The starting design is a 75-residue minibinder that lays two helices against a largely helical patch of its target, a DUF1569 domain-containing protein from a Saprospiraceae bacterium. All structures and binding effects described here are computed, and none has been measured.

Target: MKKPLILNNLGEVVTFLDRIESNPDIPVSGDWDAFQNLSHCALTMEFTLEGYPLMHSKLFRVTVGKLAFHYFDWRGYMQHDTSEPTKGTKPFPPNGTLAGIQRLRKAINAFDAWQGKLQPHEAFGSLTKNQYAHFHSMHIANHLEQFQF

Starting design: MKEEKEEEKEILKEDVEAAEKLKEEIKKDIKELANEEGLEKDRKKGEYLWEELEKQLKEEKKLLEELEEELEELQ

From the binder's first helix, I11 and D15 meet the target's H56 and S57 loop, while A18, L22 and I26 lie along target F60, A68, F72 and Y71. Binder E14 forms a salt bridge with target K87, and binder E25 and D29 pair with target R75. From the second helix, D42 and K45 rest against target W74, while L49, L53, Q56 and E60 follow the target from Y71 back to L59. Each replacement is made in the binder and judged against the current lead, initially this design.

Does A18Q disrupt the binder's association with the target?

Result: Yes, association is predicted to suffer. The alanine, in the first helix, sits against target F60. Glutamine keeps that contact and also reaches target H56, but a longer, polar side chain probably fits poorly beside the aromatic ring.

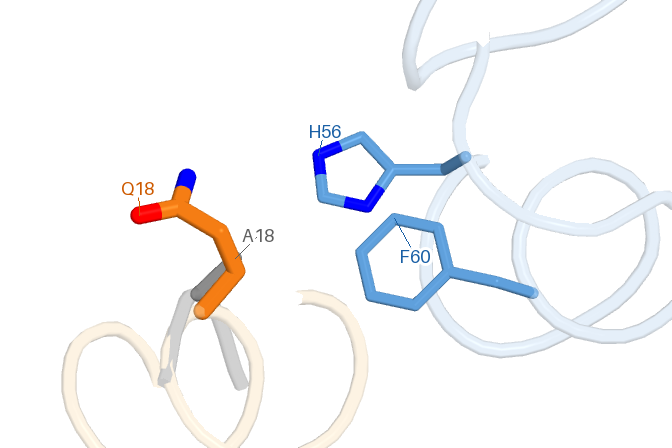
A18Q beside target H56 and F60, with the old side chain gray, the new one orange and target residues blue. Each close-up shows one of several predicted models, with close polar atoms joined by dashes; a bond that most other predictions lack is treated as absent in the text.

Is D15E a neutral change as far as binding goes?

Result: No, it is modelled as detrimental. The aspartate hydrogen-bonds to target H56 and S57, including the S57 backbone, and touches target F60. Glutamate preserves all this, but binder I11 loses target H56 and S57, and binder L49 loses target L67. The longer side chain may keep its bonds only by nudging the binder out of place.

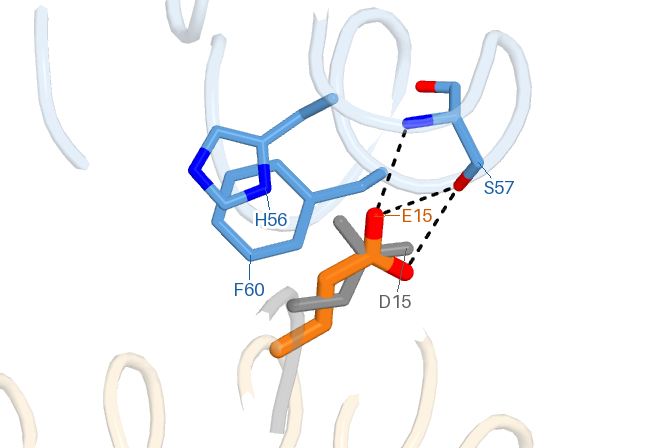
D15E with target H56, S57 and F60.

Does D29P weaken or strengthen binding to the target?

Result: It greatly weakens predicted binding. The aspartate hydrogen-bonds to target Y71 and pairs with target R75, whereas the proline design has no reliable placement on the target. Proline lacks the backbone hydrogen that a helix needs, so distortion of the first helix is a likely cause.

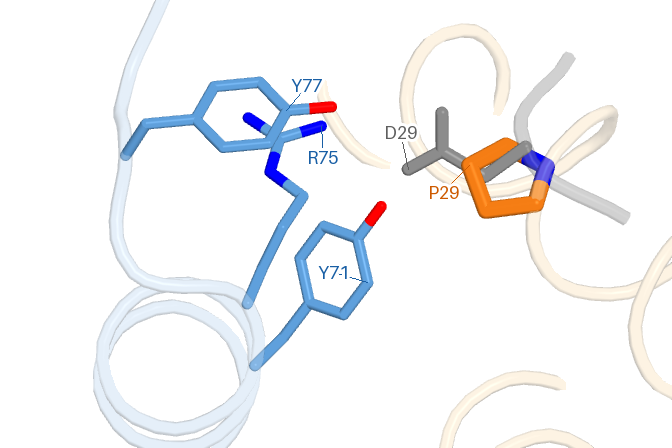
D29P with target Y71, R75 and Y77.

Does E60L disrupt association with the target?

Result: No, the model has it promoting association. The glutamate, in the second helix, lies against target L59 and F60 and hydrogen-bonds to the F60 backbone. Leucine keeps only the L59 contact, while binder A19 now meets target V64. This greasy patch seems to prefer a nonpolar neighbor to a charged one, even at the cost of a hydrogen bond. E60L becomes the current lead.

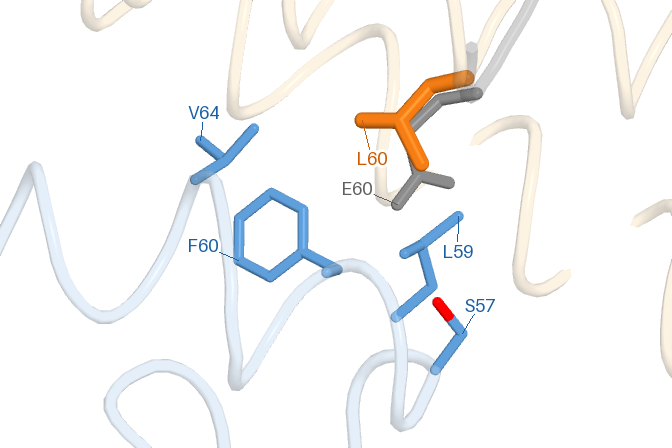
E60L with target S57, L59, F60 and V64.

Is D42M neutral for binding?

Result: No, it is computed to be detrimental. Aspartate and methionine both lean on target W74 from the second helix, so the contacts do not explain the loss. The lead keeps its aspartate.

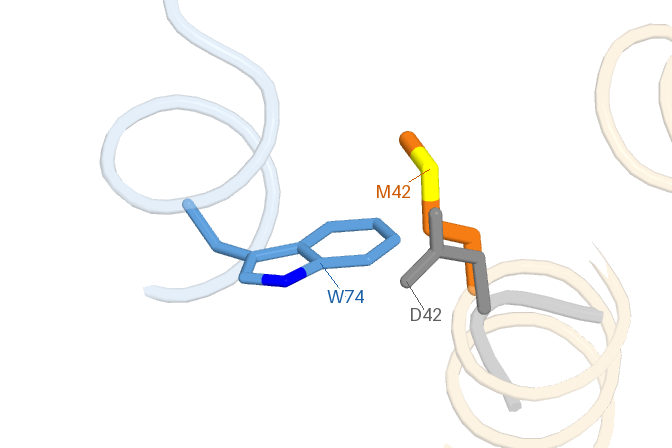
D42M next to target W74.

Does E14V weaken or strengthen binding?

Result: Neither; predicted binding is steady. The salt bridge to target K87 disappears, and valine only grazes target H56 and K87. The bridge apparently adds little, as is common for charge pairs exposed to water. The replacement is not kept.

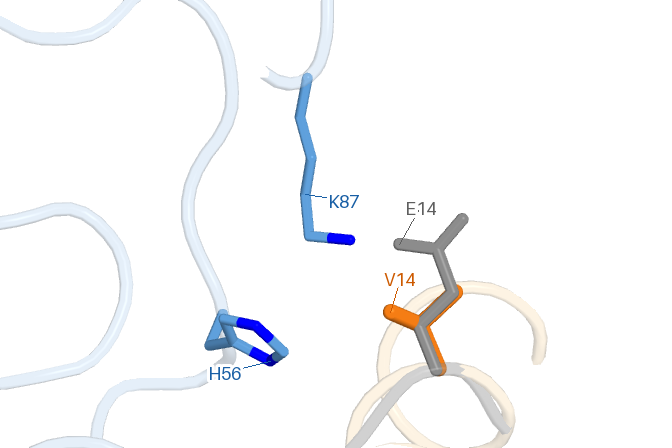
E14V with target H56 and K87.

Does L60I disrupt the binder's association with the target?

Result: No, association is predicted to improve. Leucine touches target L59 alone, while isoleucine also reaches target F60. Branching closer to the backbone may let it fit this nonpolar patch more snugly. The current lead now carries I60.

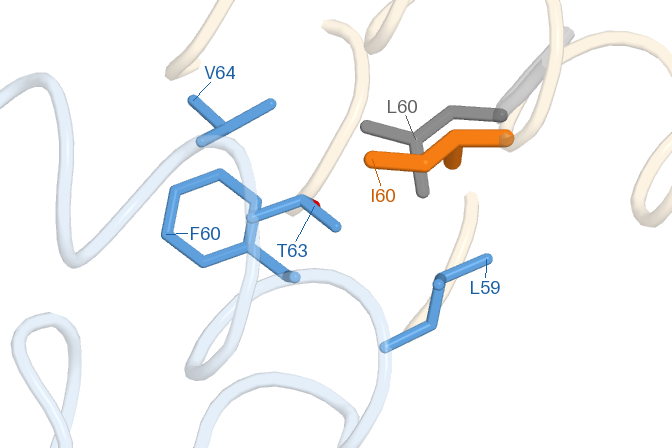
L60I with target L59, F60, T63 and V64.

Is K28Q a neutral change for binding?

Result: Yes, it is neutral in the model. Neither lysine nor glutamine at this first-helix position keeps up a contact with the target, so dropping the charge presumably matters little. The lead is unchanged.

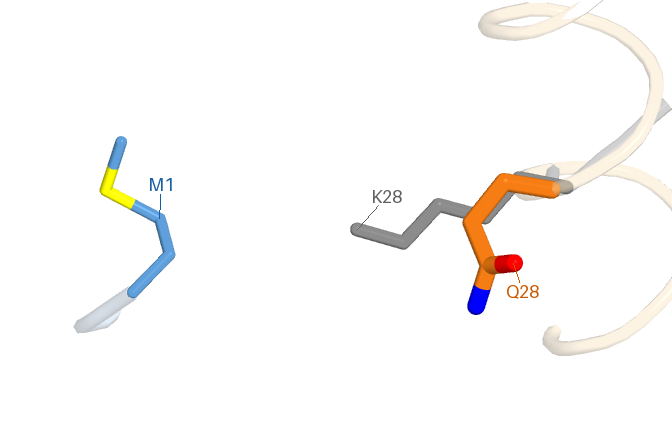
K28Q shown with target M1.

Does E14A weaken or strengthen binding to the target?

Result: Neither; computed binding holds level. Like valine, alanine gives up the salt bridge to target K87 and just brushes that residue and target H56. This supports the inference that the bridge is dispensable, though the lead retains E14.

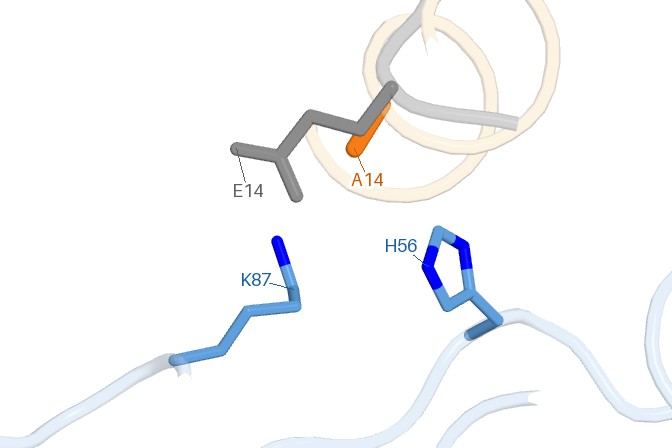
E14A with target H56 and K87.

Does E52R disrupt association?

Result: No, predicted association is unaffected. Glutamate and arginine alike only skim target L67 from the second helix, and the target seems indifferent to the charge here. The replacement is not carried forward.

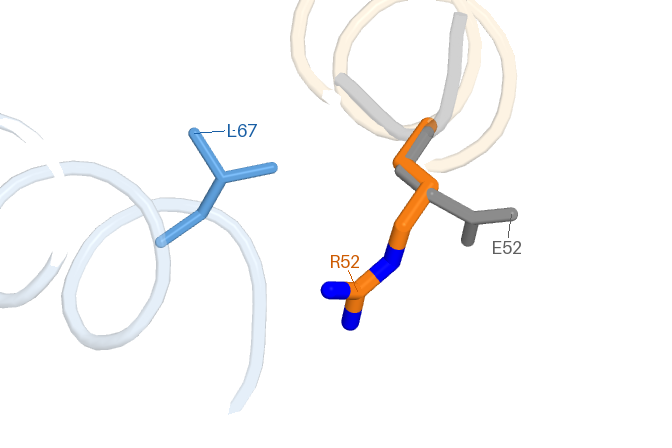
E52R near target L67.

Is L49K neutral as far as binding goes?

Result: Yes, it is modelled as neutral, although the binder shifts. The leucine in the second helix lies against target L67 and Y71, whereas lysine merely grazes target W74. Binder L22 trades target F72 for Y71, which binder E25 also meets, and binder E52 takes over from D42 and K45 at target W74. The new contacts may offset the lost ones. The lead keeps L49.

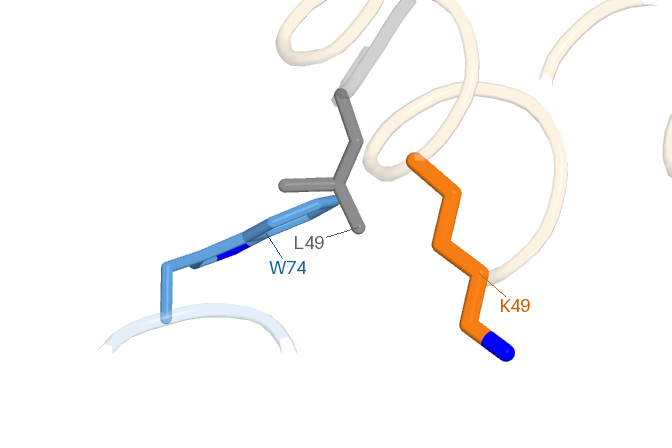
L49K near target W74, with the old binder laid onto the new pose.

Does D15Q weaken or strengthen binding?

Result: It sharply weakens predicted binding. Glutamine loses the aspartate's hydrogen bonds to target H56 and S57, instead bonding to target T63 and lying against target L59 and F60. Binder I11 leaves target H56, and the salt bridges from binder E14 and D29 break. Fresh contacts with target Y71 and W74 do not compensate, which suggests that the short, charged aspartate holds the binder in register.

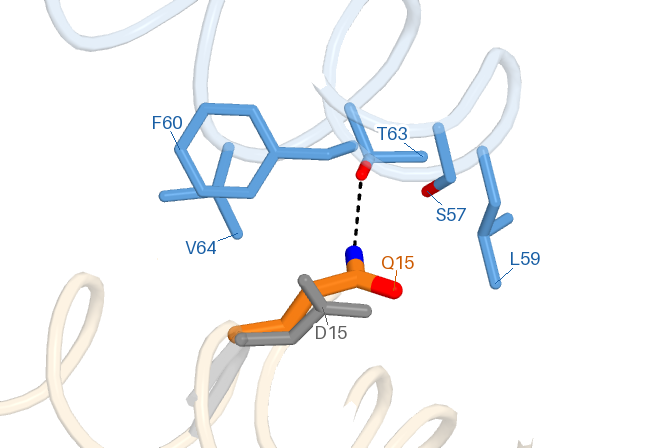
D15Q with target S57, L59, F60, T63 and V64, the old binder laid onto the new pose.

Does A19G disrupt the binder's association with the target?

Result: No, association is expected to stay about the same. The alanine in the first helix touches target V64, while glycine makes only glancing contact with target F60 and V64. Binder I60 picks up V64 as binder Q56 loses its packing there, so that residue appears to stay covered. The lead keeps A19.

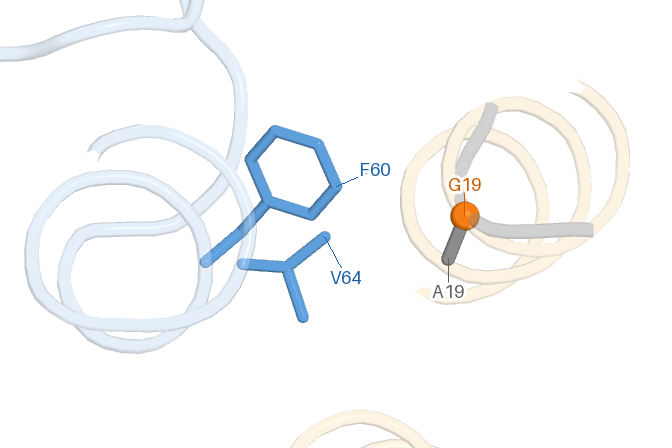
A19G with target F60 and V64.

Is D15F a neutral change for binding?

Result: No, it is predicted to be severely detrimental. Phenylalanine cannot make the aspartate's side-chain hydrogen bonds to target H56 and S57, and the model finds no dependable binding arrangement. Since glutamate and glutamine also do worse, this site seems to need both the charge and the short reach of aspartate.

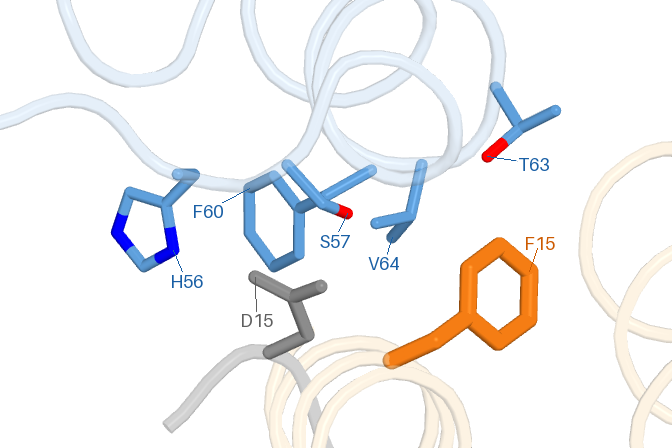
D15F with target H56, S57, F60, T63 and V64.

Does G46A weaken or strengthen binding to the target?

Result: It strengthens modelled binding. The glycine has no lasting contact with the target. Alanine lightly touches target Y71, and nearby binder L49 gains target H70. Alanine also favors helices far more than glycine does, so a steadier second helix may contribute. G46A joins I60 in the current lead.

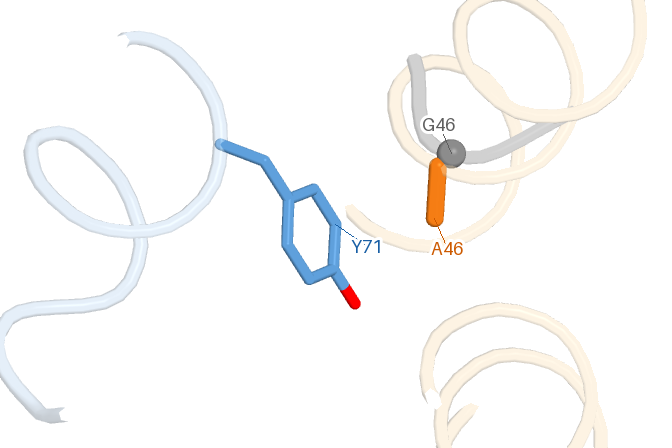
G46A next to target Y71.

Does D29K disrupt association with the target?

Result: No, computed association is unaffected. The aspartate's hydrogen bond to target Y71 and salt bridge to target R75 go, but lysine lies along both residues and hydrogen-bonds to target Y77. Binder L22, E25 and A46 gain contacts with target Y71, F72 and W74, respectively. This tolerance suggests that proline's cost comes from the backbone more than from the lost charge. The lead keeps D29.

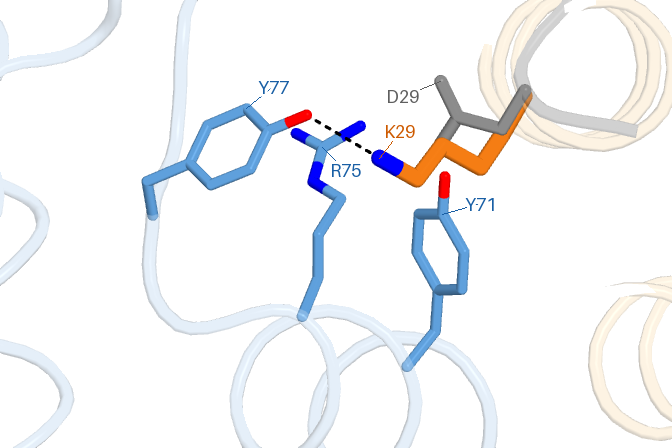
D29K with target Y71, R75 and Y77.

Is I60L neutral as far as binding goes?

Result: Yes, it is predicted to be neutral. Leucine again keeps target L59 and gives up target F60, but with A46 present this has no clear cost. Isoleucine's earlier advantage may therefore be modest or depend on its surroundings. The lead keeps I60.

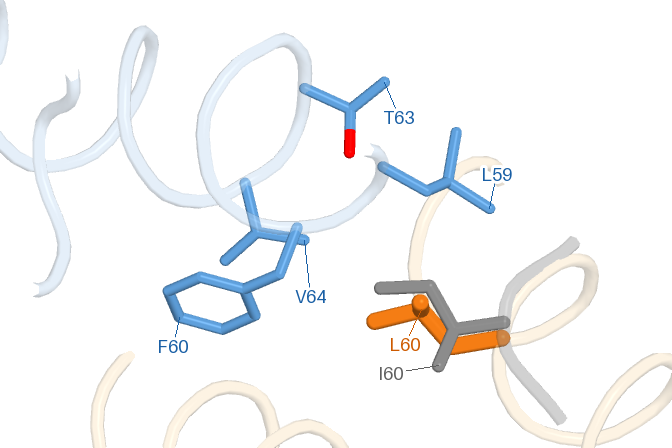
I60L with target L59, F60, T63 and V64.

The best design overall is G46A/E60I relative to the start. It is predicted to bind far better than the starting design, and its interface is modelled with confidence.

Final design: MKEEKEEEKEILKEDVEAAEKLKEEIKKDIKELANEEGLEKDRKKAEYLWEELEKQLKEIKKLLEELEEELEELQ

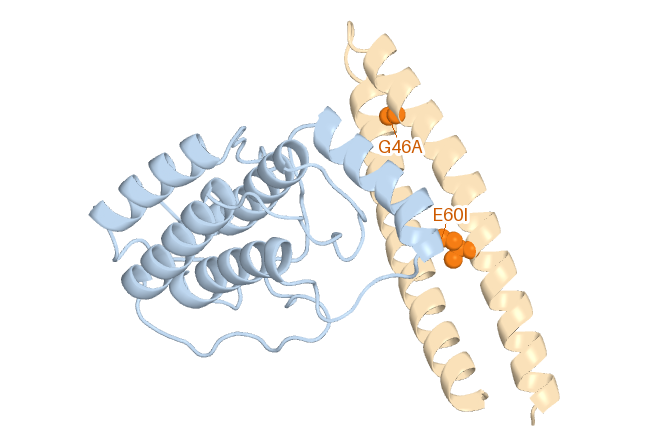
The whole final complex, with the target pale blue, the binder pale orange and the side chains that differ from the start as orange spheres.

What does this target want from a binder?

Above all, the predictions favor aspartate at binder position 15, hydrogen-bonded to the target's H56 and S57 loop. Along the target's nonpolar helical face, they favor alanine over glutamine at binder position 18, isoleucine or leucine at binder position 60 beside target L59 and F60, and alanine over glycine at binder position 46 near target Y71. Aspartate is preferred to methionine at binder position 42, for reasons that remain unclear. Binder I11, L22, I26 and L53 supply further nonpolar contact, and binder E25, K45 and Q56 also meet the target, but none of these is tested by replacement.

Binder positions 14, 19, 28, 49 and 52 tolerate the replacements tried, as does 29 with lysine, so the salt bridges from binder E14 and D29 each look optional. The predictions argue against a longer, uncharged or aromatic side chain at binder position 15, a return to glutamate at 60, and proline in the helix at 29.